Biochemist: The target is a DUF86 domain-containing protein from Rhizobiaceae: MARDATPALADILEAIELIEKALANKSRDEFQQDQILKLAIQRAIEIISEASKHIPSELLQHAPEIPWRSIRAIGNILRHEYHHIADDVIWDLTQHDLPPLKAAVLTLQKITLNK

The starting design is a 79-residue minibinder: LEELLAEMPDFSEEEKEKLRQVRDPSRVISIGMRELKRQLKAKGLDPDDPEDDAEVRRVARRVLAQAIAFQRALEAAQQ

Folding the sequences together gives this model.
Amino acid sequence: MARDATPALADILEAIELIEKALANKSRDEFQQDQILKLAIQRAIEIISEASKHIPSELLQHAPEIPWRSIRAIGNILRHEYHHIADDVIWDLTQHDLPPLKAAVLTLQKITLNK
Amino acid sequence: LEELLAEMPDFSEEEKEKLRQVRDPSRVISIGMRELKRQLKAKGLDPDDPEDDAEVRRVARRVLAQAIAFQRALEAAQQ
């Protein structure tokens, strides 16, 4: 029985919002040339990846459009093989994969609260 | 672009068809992320299982590198 997904969902949402704030008004080029910003975004994605491992699989079924297995895997790469992931991957994830993830997390939070 | 797809035999035909239809290169990585999910599931690899960690990373590295190569080729074709 999936128990307390609330902290995991909150951690994911906070990390997404941090990324949104940090990248507001930034171009891809500004991101690629700012080493501190790159490290901060990579860490936030690692937090998202690790927190997603604590969401019960039955709750994930309510957001099947999200590639949860891939999200869980990306943190493994960032922790151990950071230099093997191009900045383009990180940037594109923030621009195109995180907005749907945020919407899904908000939906899962509502489901969790209604239990 | 078909030449690149021929070099990606592990990609599902479903995701390859999405790559054929994509016009915005910035969407290619999202397709790669969905393909990564499919390949990890097909291989029975669990990112949460430490015994699978090395293979999960190898699969992810390969899938994402293929997606990046496709993205760059698509960008070049549109110039």
């Amino acid at each position: 029985m999936a128990r307390d997904a609330t902290p995991a969902l909150a951690d994911i949402l906070e990390a997404i919002e941090l990324i949104e704030k940090a990248l507001a008004n930034k171009s891809r080029d500004e991101f690629q040339q700012d080493q501190i910003l790159k490290l901060a975004i990579q860490r936030a994605i690692e937090i998202i990846s690790e927190a997603s491992k604590h969401i019960p699989s039955e709750l994930l079924q309510h957001a099947p459009e999200i590639p949860w297995r891939s999200i869980r895997a990306i943190g493994n790469i960032l922790r151990h093989e950071y230099h093997h992931i191009a900045d383009d991957v990180i940037w594109d994830l923030t621009q195109h994969d995180l907005p749907p993830l945020k919407a899904a997390v908000l939906t899962l939070q509502k489901i969790t609260l209604n239990k | 672009l078909e030449e690149l797809l021929a070099e990606m035999p592990d990609f599902s035909e479903e995701e390859k068809e999405k790559l054929r239809q994509v016009r915005d290169p910035s969407r290619v990585i999202s397709i790669g992320m969905r393909e990564l999910k499919r390949q990890l599931k097909a291989k029975g690899l669990d990112p949460d299982d430490p015994e699978d960690d090395a293979e999960v990373r190898r699969v992810a590295r390969r899938v994402l590198a293929q997606a990046i190569a496709f993205q760059r080729a698509l960008e070049a074709a549109q110039q």

All structures and effects on binding here are computed, not measured, and may be mistaken.

The first round makes the replacement I68V in the binder's fourth helix. What does Ile68 touch, and what happens?

Structural biologist: The starting design cannot be placed reliably on the target, so its contacts are unknown. The variant comes out far ahead in the prediction and becomes the current lead. Val68 only grazes the target's Ala86, Asp88 and Val89. A smaller side chain may let the helix settle closer, though such light contacts hardly explain so large a gain.

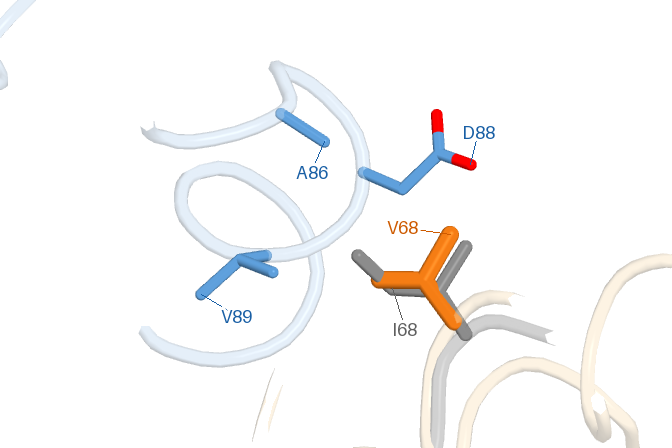
I68V, with the old side chain in gray, the new one in orange, and target Ala86, Asp88 and Val89 in blue. Here and below, any dashes link polar atoms that lie close in one sampled model; some don't hold up in repeat predictions, and the text doesn't count them.

Biochemist: What about L45M, in a loop, together with R57E, in the fourth helix?

Structural biologist: Leu45 has a backbone hydrogen bond to target Arg69. Arg57 lies against the target's Asn76, Ile77 and His80 and forms a salt bridge with its Glu81. The pair is strongly disfavored by the calculation. No reliable bound arrangement emerges, and this round cannot tell us which replacement is responsible.

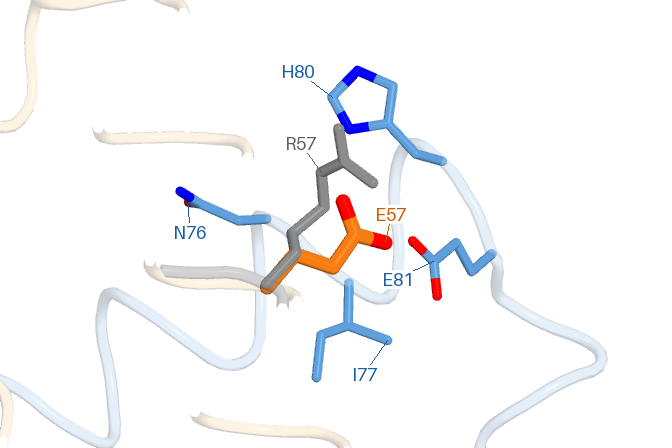
R57E laid onto the earlier design's pose, with target Asn76, Ile77, His80 and Glu81.

Biochemist: How does K37D, in the third helix, fare?

Structural biologist: Lys37 rests against target Pro67 and has a backbone hydrogen bond to Ser70. The replacement is a large predicted gain and is carried forward. Asp37 keeps those contacts and also meets target Arg69, with a salt bridge to its side chain and a hydrogen bond to its backbone. Swapping a positive charge for a negative one beside that arginine probably outweighs the contacts lost by the binder's Met33, Leu45 and Pro47.

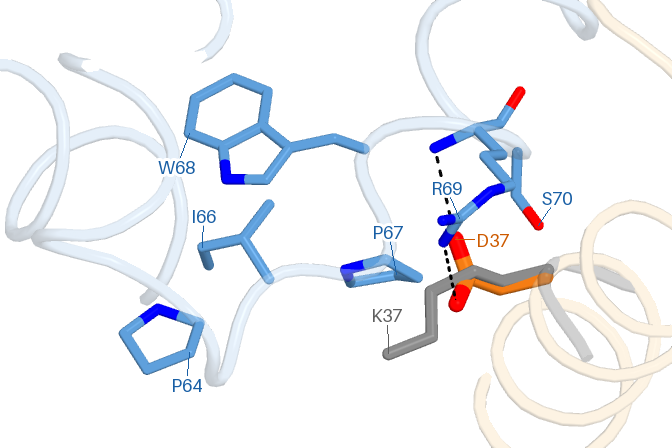
K37D with target Pro64, Ile66, Pro67, Trp68, Arg69 and Ser70.

Biochemist: And D37M at the same position?

Structural biologist: Asp37 has those contacts with target Pro67, Arg69 and Ser70. With methionine, the design is expected to be a much weaker binder, and its placement becomes uncertain. The likely reason is that an uncharged, greasy side chain cannot replace the carboxylate's bonds to Arg69.

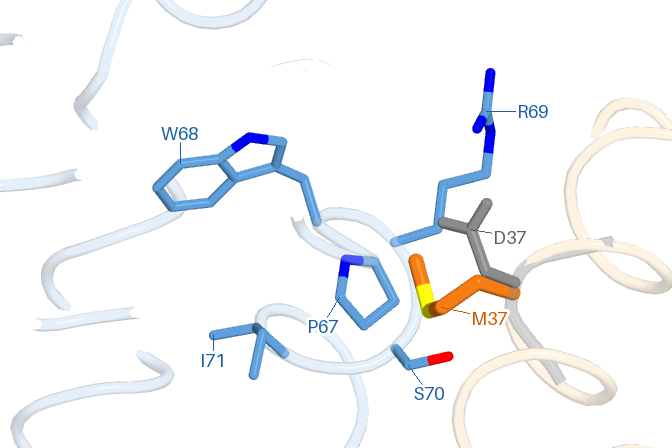
D37M laid onto the earlier design's pose, with target residues Pro67 through Ile71.

Biochemist: What does E15L do in the second helix?

Structural biologist: Glu15 has no consistent contact with the target. The variant falls far behind the current lead in the prediction. Leu15 has no consistent contact either. Elsewhere, the binder's Met33 loses target Ile74, while its Ser26, Ile29 and Val68 gain contacts. An effect on the binder's own fold is possible, but the interface offers no clear explanation.

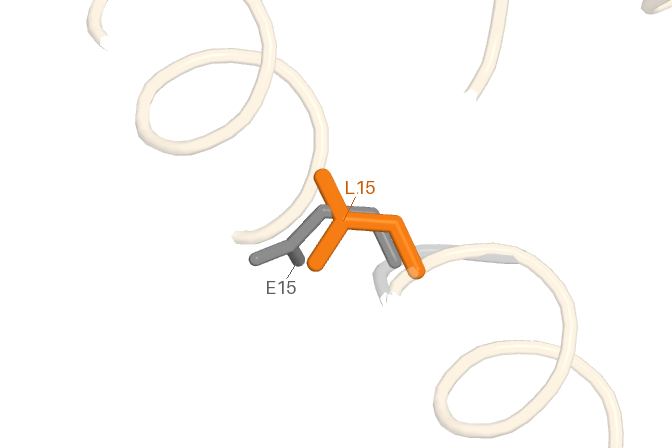
E15L, with no target residue close enough to be drawn.

Biochemist: Next is R27D, in the third helix.

Structural biologist: Arg27 leans on target His96. The replacement is predicted to be deleterious. Asp27 hydrogen-bonds to that histidine, and the binder's Ser26 now presses against it too. Perhaps the long arginine covers the ring in a way that a short aspartate cannot.

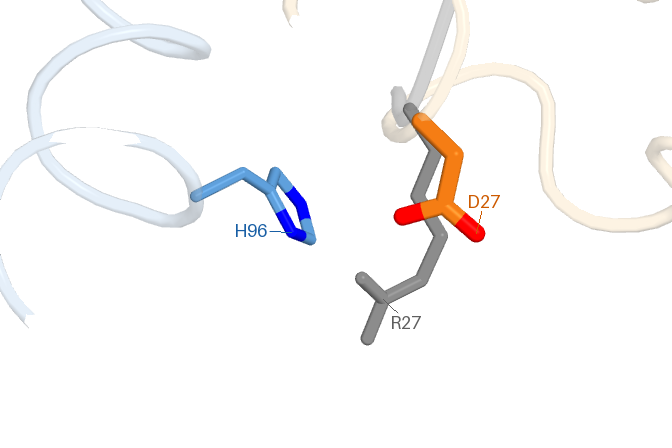
R27D with target His96.

Biochemist: What about its neighbor, with S26E?

Structural biologist: Ser26 hydrogen-bonds to target His96. This one is predicted to be neutral, so the current lead stands. Glu26 keeps that bond and adds a hydrogen bond to target Trp91 and a salt bridge with Arg28. It also sits against the target's Asp92, where repulsion may cancel the benefit.

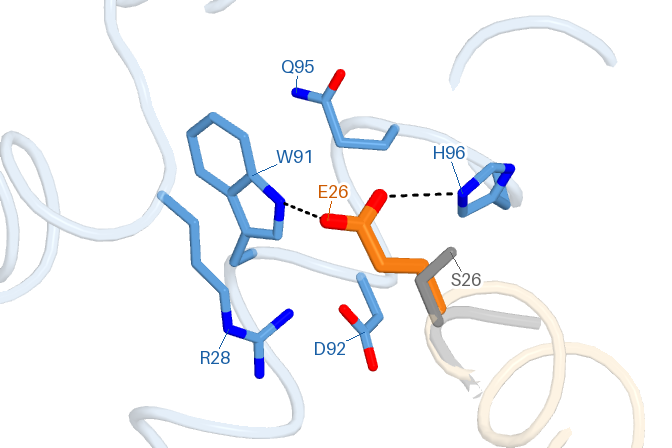
S26E with target Arg28, Trp91, Asp92, Gln95 and His96.

Biochemist: How do D37F and R57I do together?

Structural biologist: Asp37 bonds to target Arg69 and Ser70 beside Pro67, and Arg57 touches target Ile77. The result is a large predicted loss, with no dependable pose. Losing the aspartate is a plausible cause, given D37M, but the two replacements are not separated here.

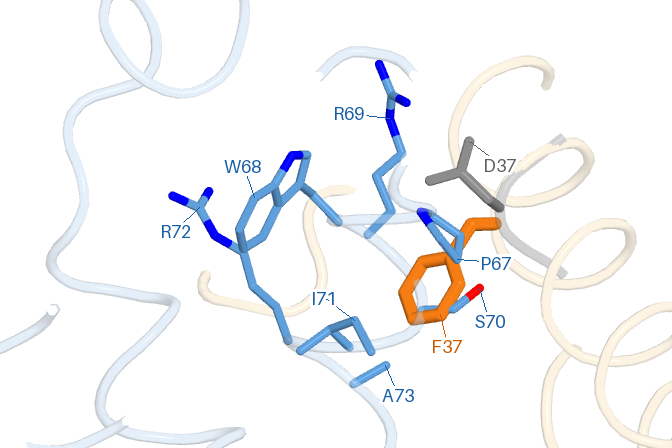
D37F laid onto the earlier design's pose, with target residues Pro67 through Ala73.

Biochemist: And Q21P, in the second helix?

Structural biologist: Gln21 makes no lasting contact with the target. The calculation strongly disfavors the replacement. Pro21 makes none either, although binder Val68 gains a contact with target Ile85. Proline lacks the backbone hydrogen needed for helical hydrogen bonding, so it may distort the binder itself.

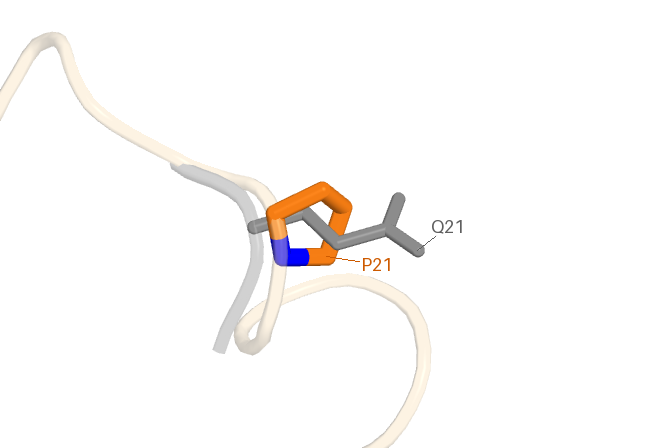
Q21P, with no target residue near enough to be shown.

Biochemist: The next round combines A60G and Q71K in the fourth helix.

Structural biologist: Ala60 sits against target Ile77, and Gln71 hydrogen-bonds to target Asp92. The pair comes out ahead in the prediction, and both join the current lead. Gly60 only brushes Ile77, while Lys71 forms salt bridges with the target's Asp88 and Asp92, despite lying near its Arg28. Binder Val68 also gains contacts with target Ile85 and Asp88, and binder Leu64 with Val89. Lysine may suit this acidic patch and glycine may let the helix shift, but neither can be credited alone.

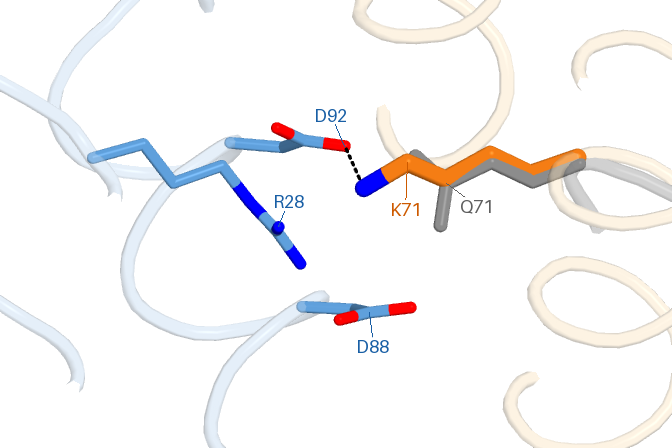
Q71K with target Arg28, Asp88 and Asp92.

Biochemist: What happens with R34V, in the third helix?

Structural biologist: Arg34 hydrogen-bonds to the backbone of target Glu65. The prediction is essentially unchanged, and the replacement is not kept. Val34 just reaches target Pro67, while binder Asp37 gains a hydrogen bond to the backbone of Trp68, which may compensate.

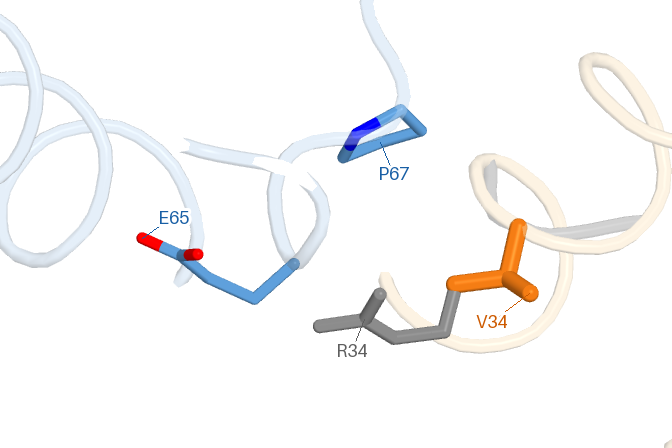
R34V with target Glu65 and Pro67.

Biochemist: And D37L?

Structural biologist: Asp37 still contacts target Pro67 and Ser70 and has its salt bridge and hydrogen bond to Arg69. The variant is expected to be a weaker binder. Leu37 contacts the same residues but makes neither bond to Arg69. Binder Leu45 regains its backbone bond there, while the binder's Asp53 and Arg57 lose their links to Asn76 and Ile77, respectively. Filling the space seems to be no substitute for the carboxylate.

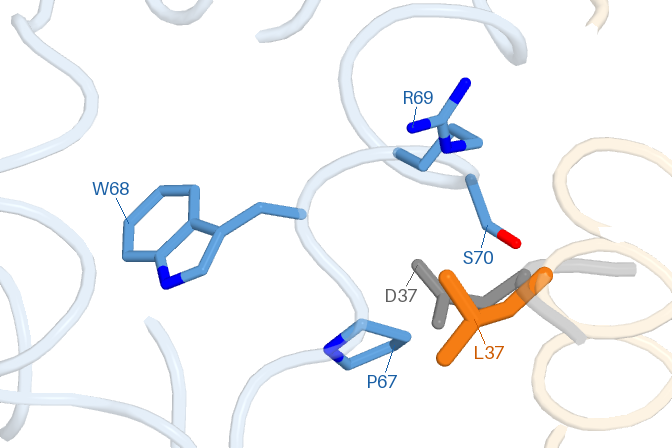
D37L with target Pro67, Trp68, Arg69 and Ser70.

Biochemist: What about M33K with L36N, both in the third helix?

Structural biologist: Met33 nestles among target Ser70, Ile74 and Leu93, with a backbone hydrogen bond to Ser70, which binder Leu36 also touches. The pair comes out far behind in the prediction and cannot be placed with confidence. Burying a charge beside Ile74 and Leu93 is probably costly, though losing Leu36 may matter too.

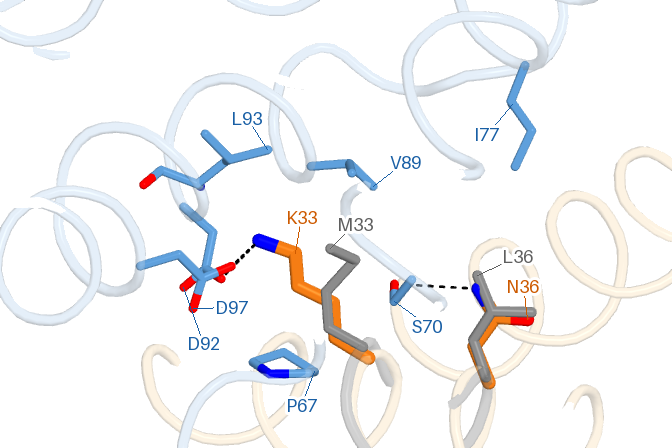
M33K and L36N with target Pro67, Ser70, Ile77, Val89, Asp92, Leu93 and Asp97.

Biochemist: How does R57A fare by itself?

Structural biologist: Arg57 lies along target Asn76, Ile77 and His80. Shortening it is predicted to be neutral, and the current lead stays. Ala57 scarcely reaches those residues. Binder Val56 now meets target Ala73, and binder Asp53 switches to a backbone hydrogen bond with Asn76. The arginine looks dispensable here.

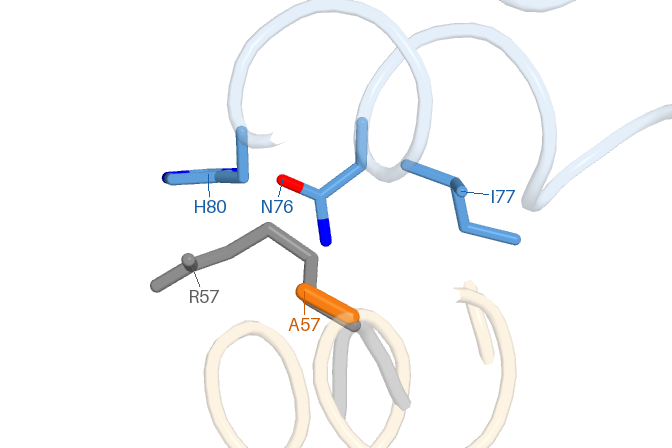
R57A with target Asn76, Ile77 and His80.

Biochemist: And D48S, in the loop before the fourth helix?

Structural biologist: Asp48 touches the target's Lys53 and forms a salt bridge with its Arg72. The calculation has no real preference, so aspartate remains. Ser48 keeps only the Lys53 contact, and binder Val56 picks up target Ala73. A salt bridge from a loop may be worth little if water competes for it.

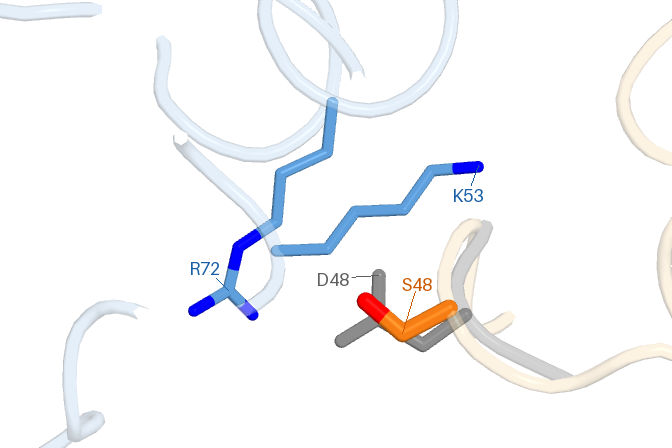
D48S with target Lys53 and Arg72.

Biochemist: What does K41Y do in the third helix?

Structural biologist: Lys41 lies against target Arg69, bringing like charges together. The variant comes out about level in the prediction and is not adopted. Tyr41 keeps the contact without the charge, and the binder's Arg72 gains a hydrogen bond to the backbone of target His84. The repulsion is presumably mild to begin with.

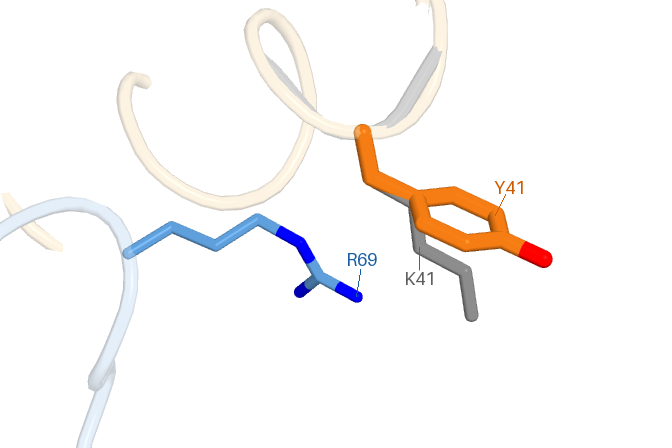
K41Y with target Arg69.

Biochemist: How about R61L, in the fourth helix?

Structural biologist: Arg61 only skims target Ile77, Glu81 and His83. There is no clear predicted gain or loss, so arginine stays. Leu61 is similarly peripheral, near target Ile77, Glu81 and Ile85. Contacts shift elsewhere, but this position seems to contribute little.

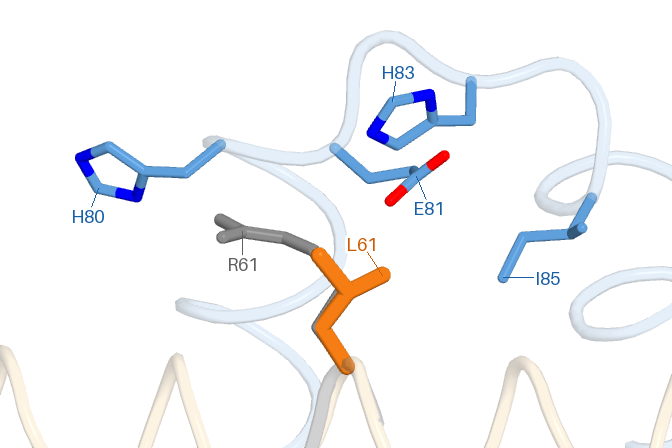
R61L with target His80, Glu81, His83 and Ile85.

Biochemist: And R57E together with K71R?

Structural biologist: Arg57 contacts target Asn76, Ile77 and His80, and Lys71 bridges target Asp88 and Asp92. The pair is predicted to be neutral and is not carried forward. Glu57 touches Asn76 and hydrogen-bonds to His80, while Arg71 touches both aspartates and keeps the salt bridge with Asp92. Either positive side chain may therefore serve at 71. The tolerance of Glu57 also casts suspicion on L45M in the second round, although the surrounding design differs.

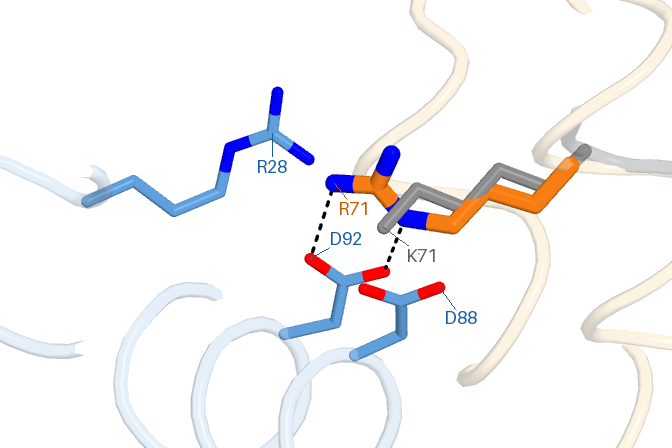
K71R with target Arg28, Asp88 and Asp92.

Biochemist: Which design ranks highest overall?

Structural biologist: The one carrying K37D, A60G, I68V and Q71K, which is expected to be a much stronger binder than the start and has a confidently predicted interface: LEELLAEMPDFSEEEKEKLRQVRDPSRVISIGMRELDRQLKAKGLDPDDPEDDAEVRRVGRRVLAQAVAFKRALEAAQQ

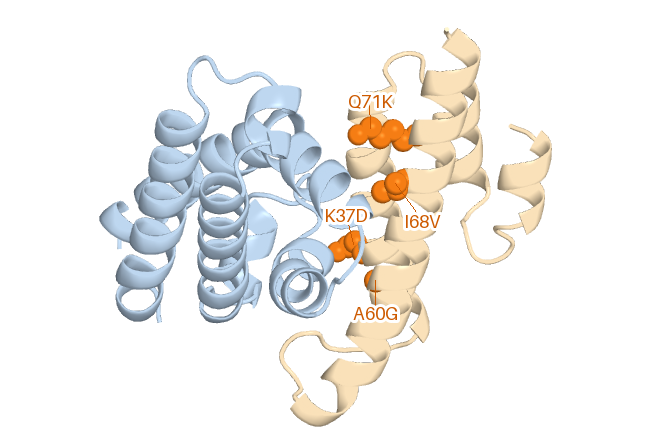
The whole final complex, with the target in pale blue, the binder in pale orange, and the side chains that differ from the start as orange spheres.

Biochemist: So what does this target want from a binder?

Structural biologist: The predictions favor an interface carried by the binder's third and fourth helices. On the third, they prefer aspartate at 37, bonding to both the side chain and the backbone of target Arg69. They also favor keeping the hydrophobic pair Met33 and Leu36 over target Ser70, with the methionine reaching Ile74 and Leu93. On the fourth, they prefer valine to the larger isoleucine at 68, beside target Ile85 and Asp88. A positive side chain at 71, facing target Asp88 and Asp92, is favored in combination with glycine at 60.

Binder positions 26, 34, 41, 48, 57 and 61 each accept at least one alternative, and extra polar contacts do not guarantee a predicted gain. The calculations argue against hydrophobic residues at 37, making 33 and 36 polar together, aspartate at 27, and L45M paired with R57E. They also disfavor leucine at 15 and proline at 21, which suggests that the supporting second helix matters even where it has no consistent contact with the target.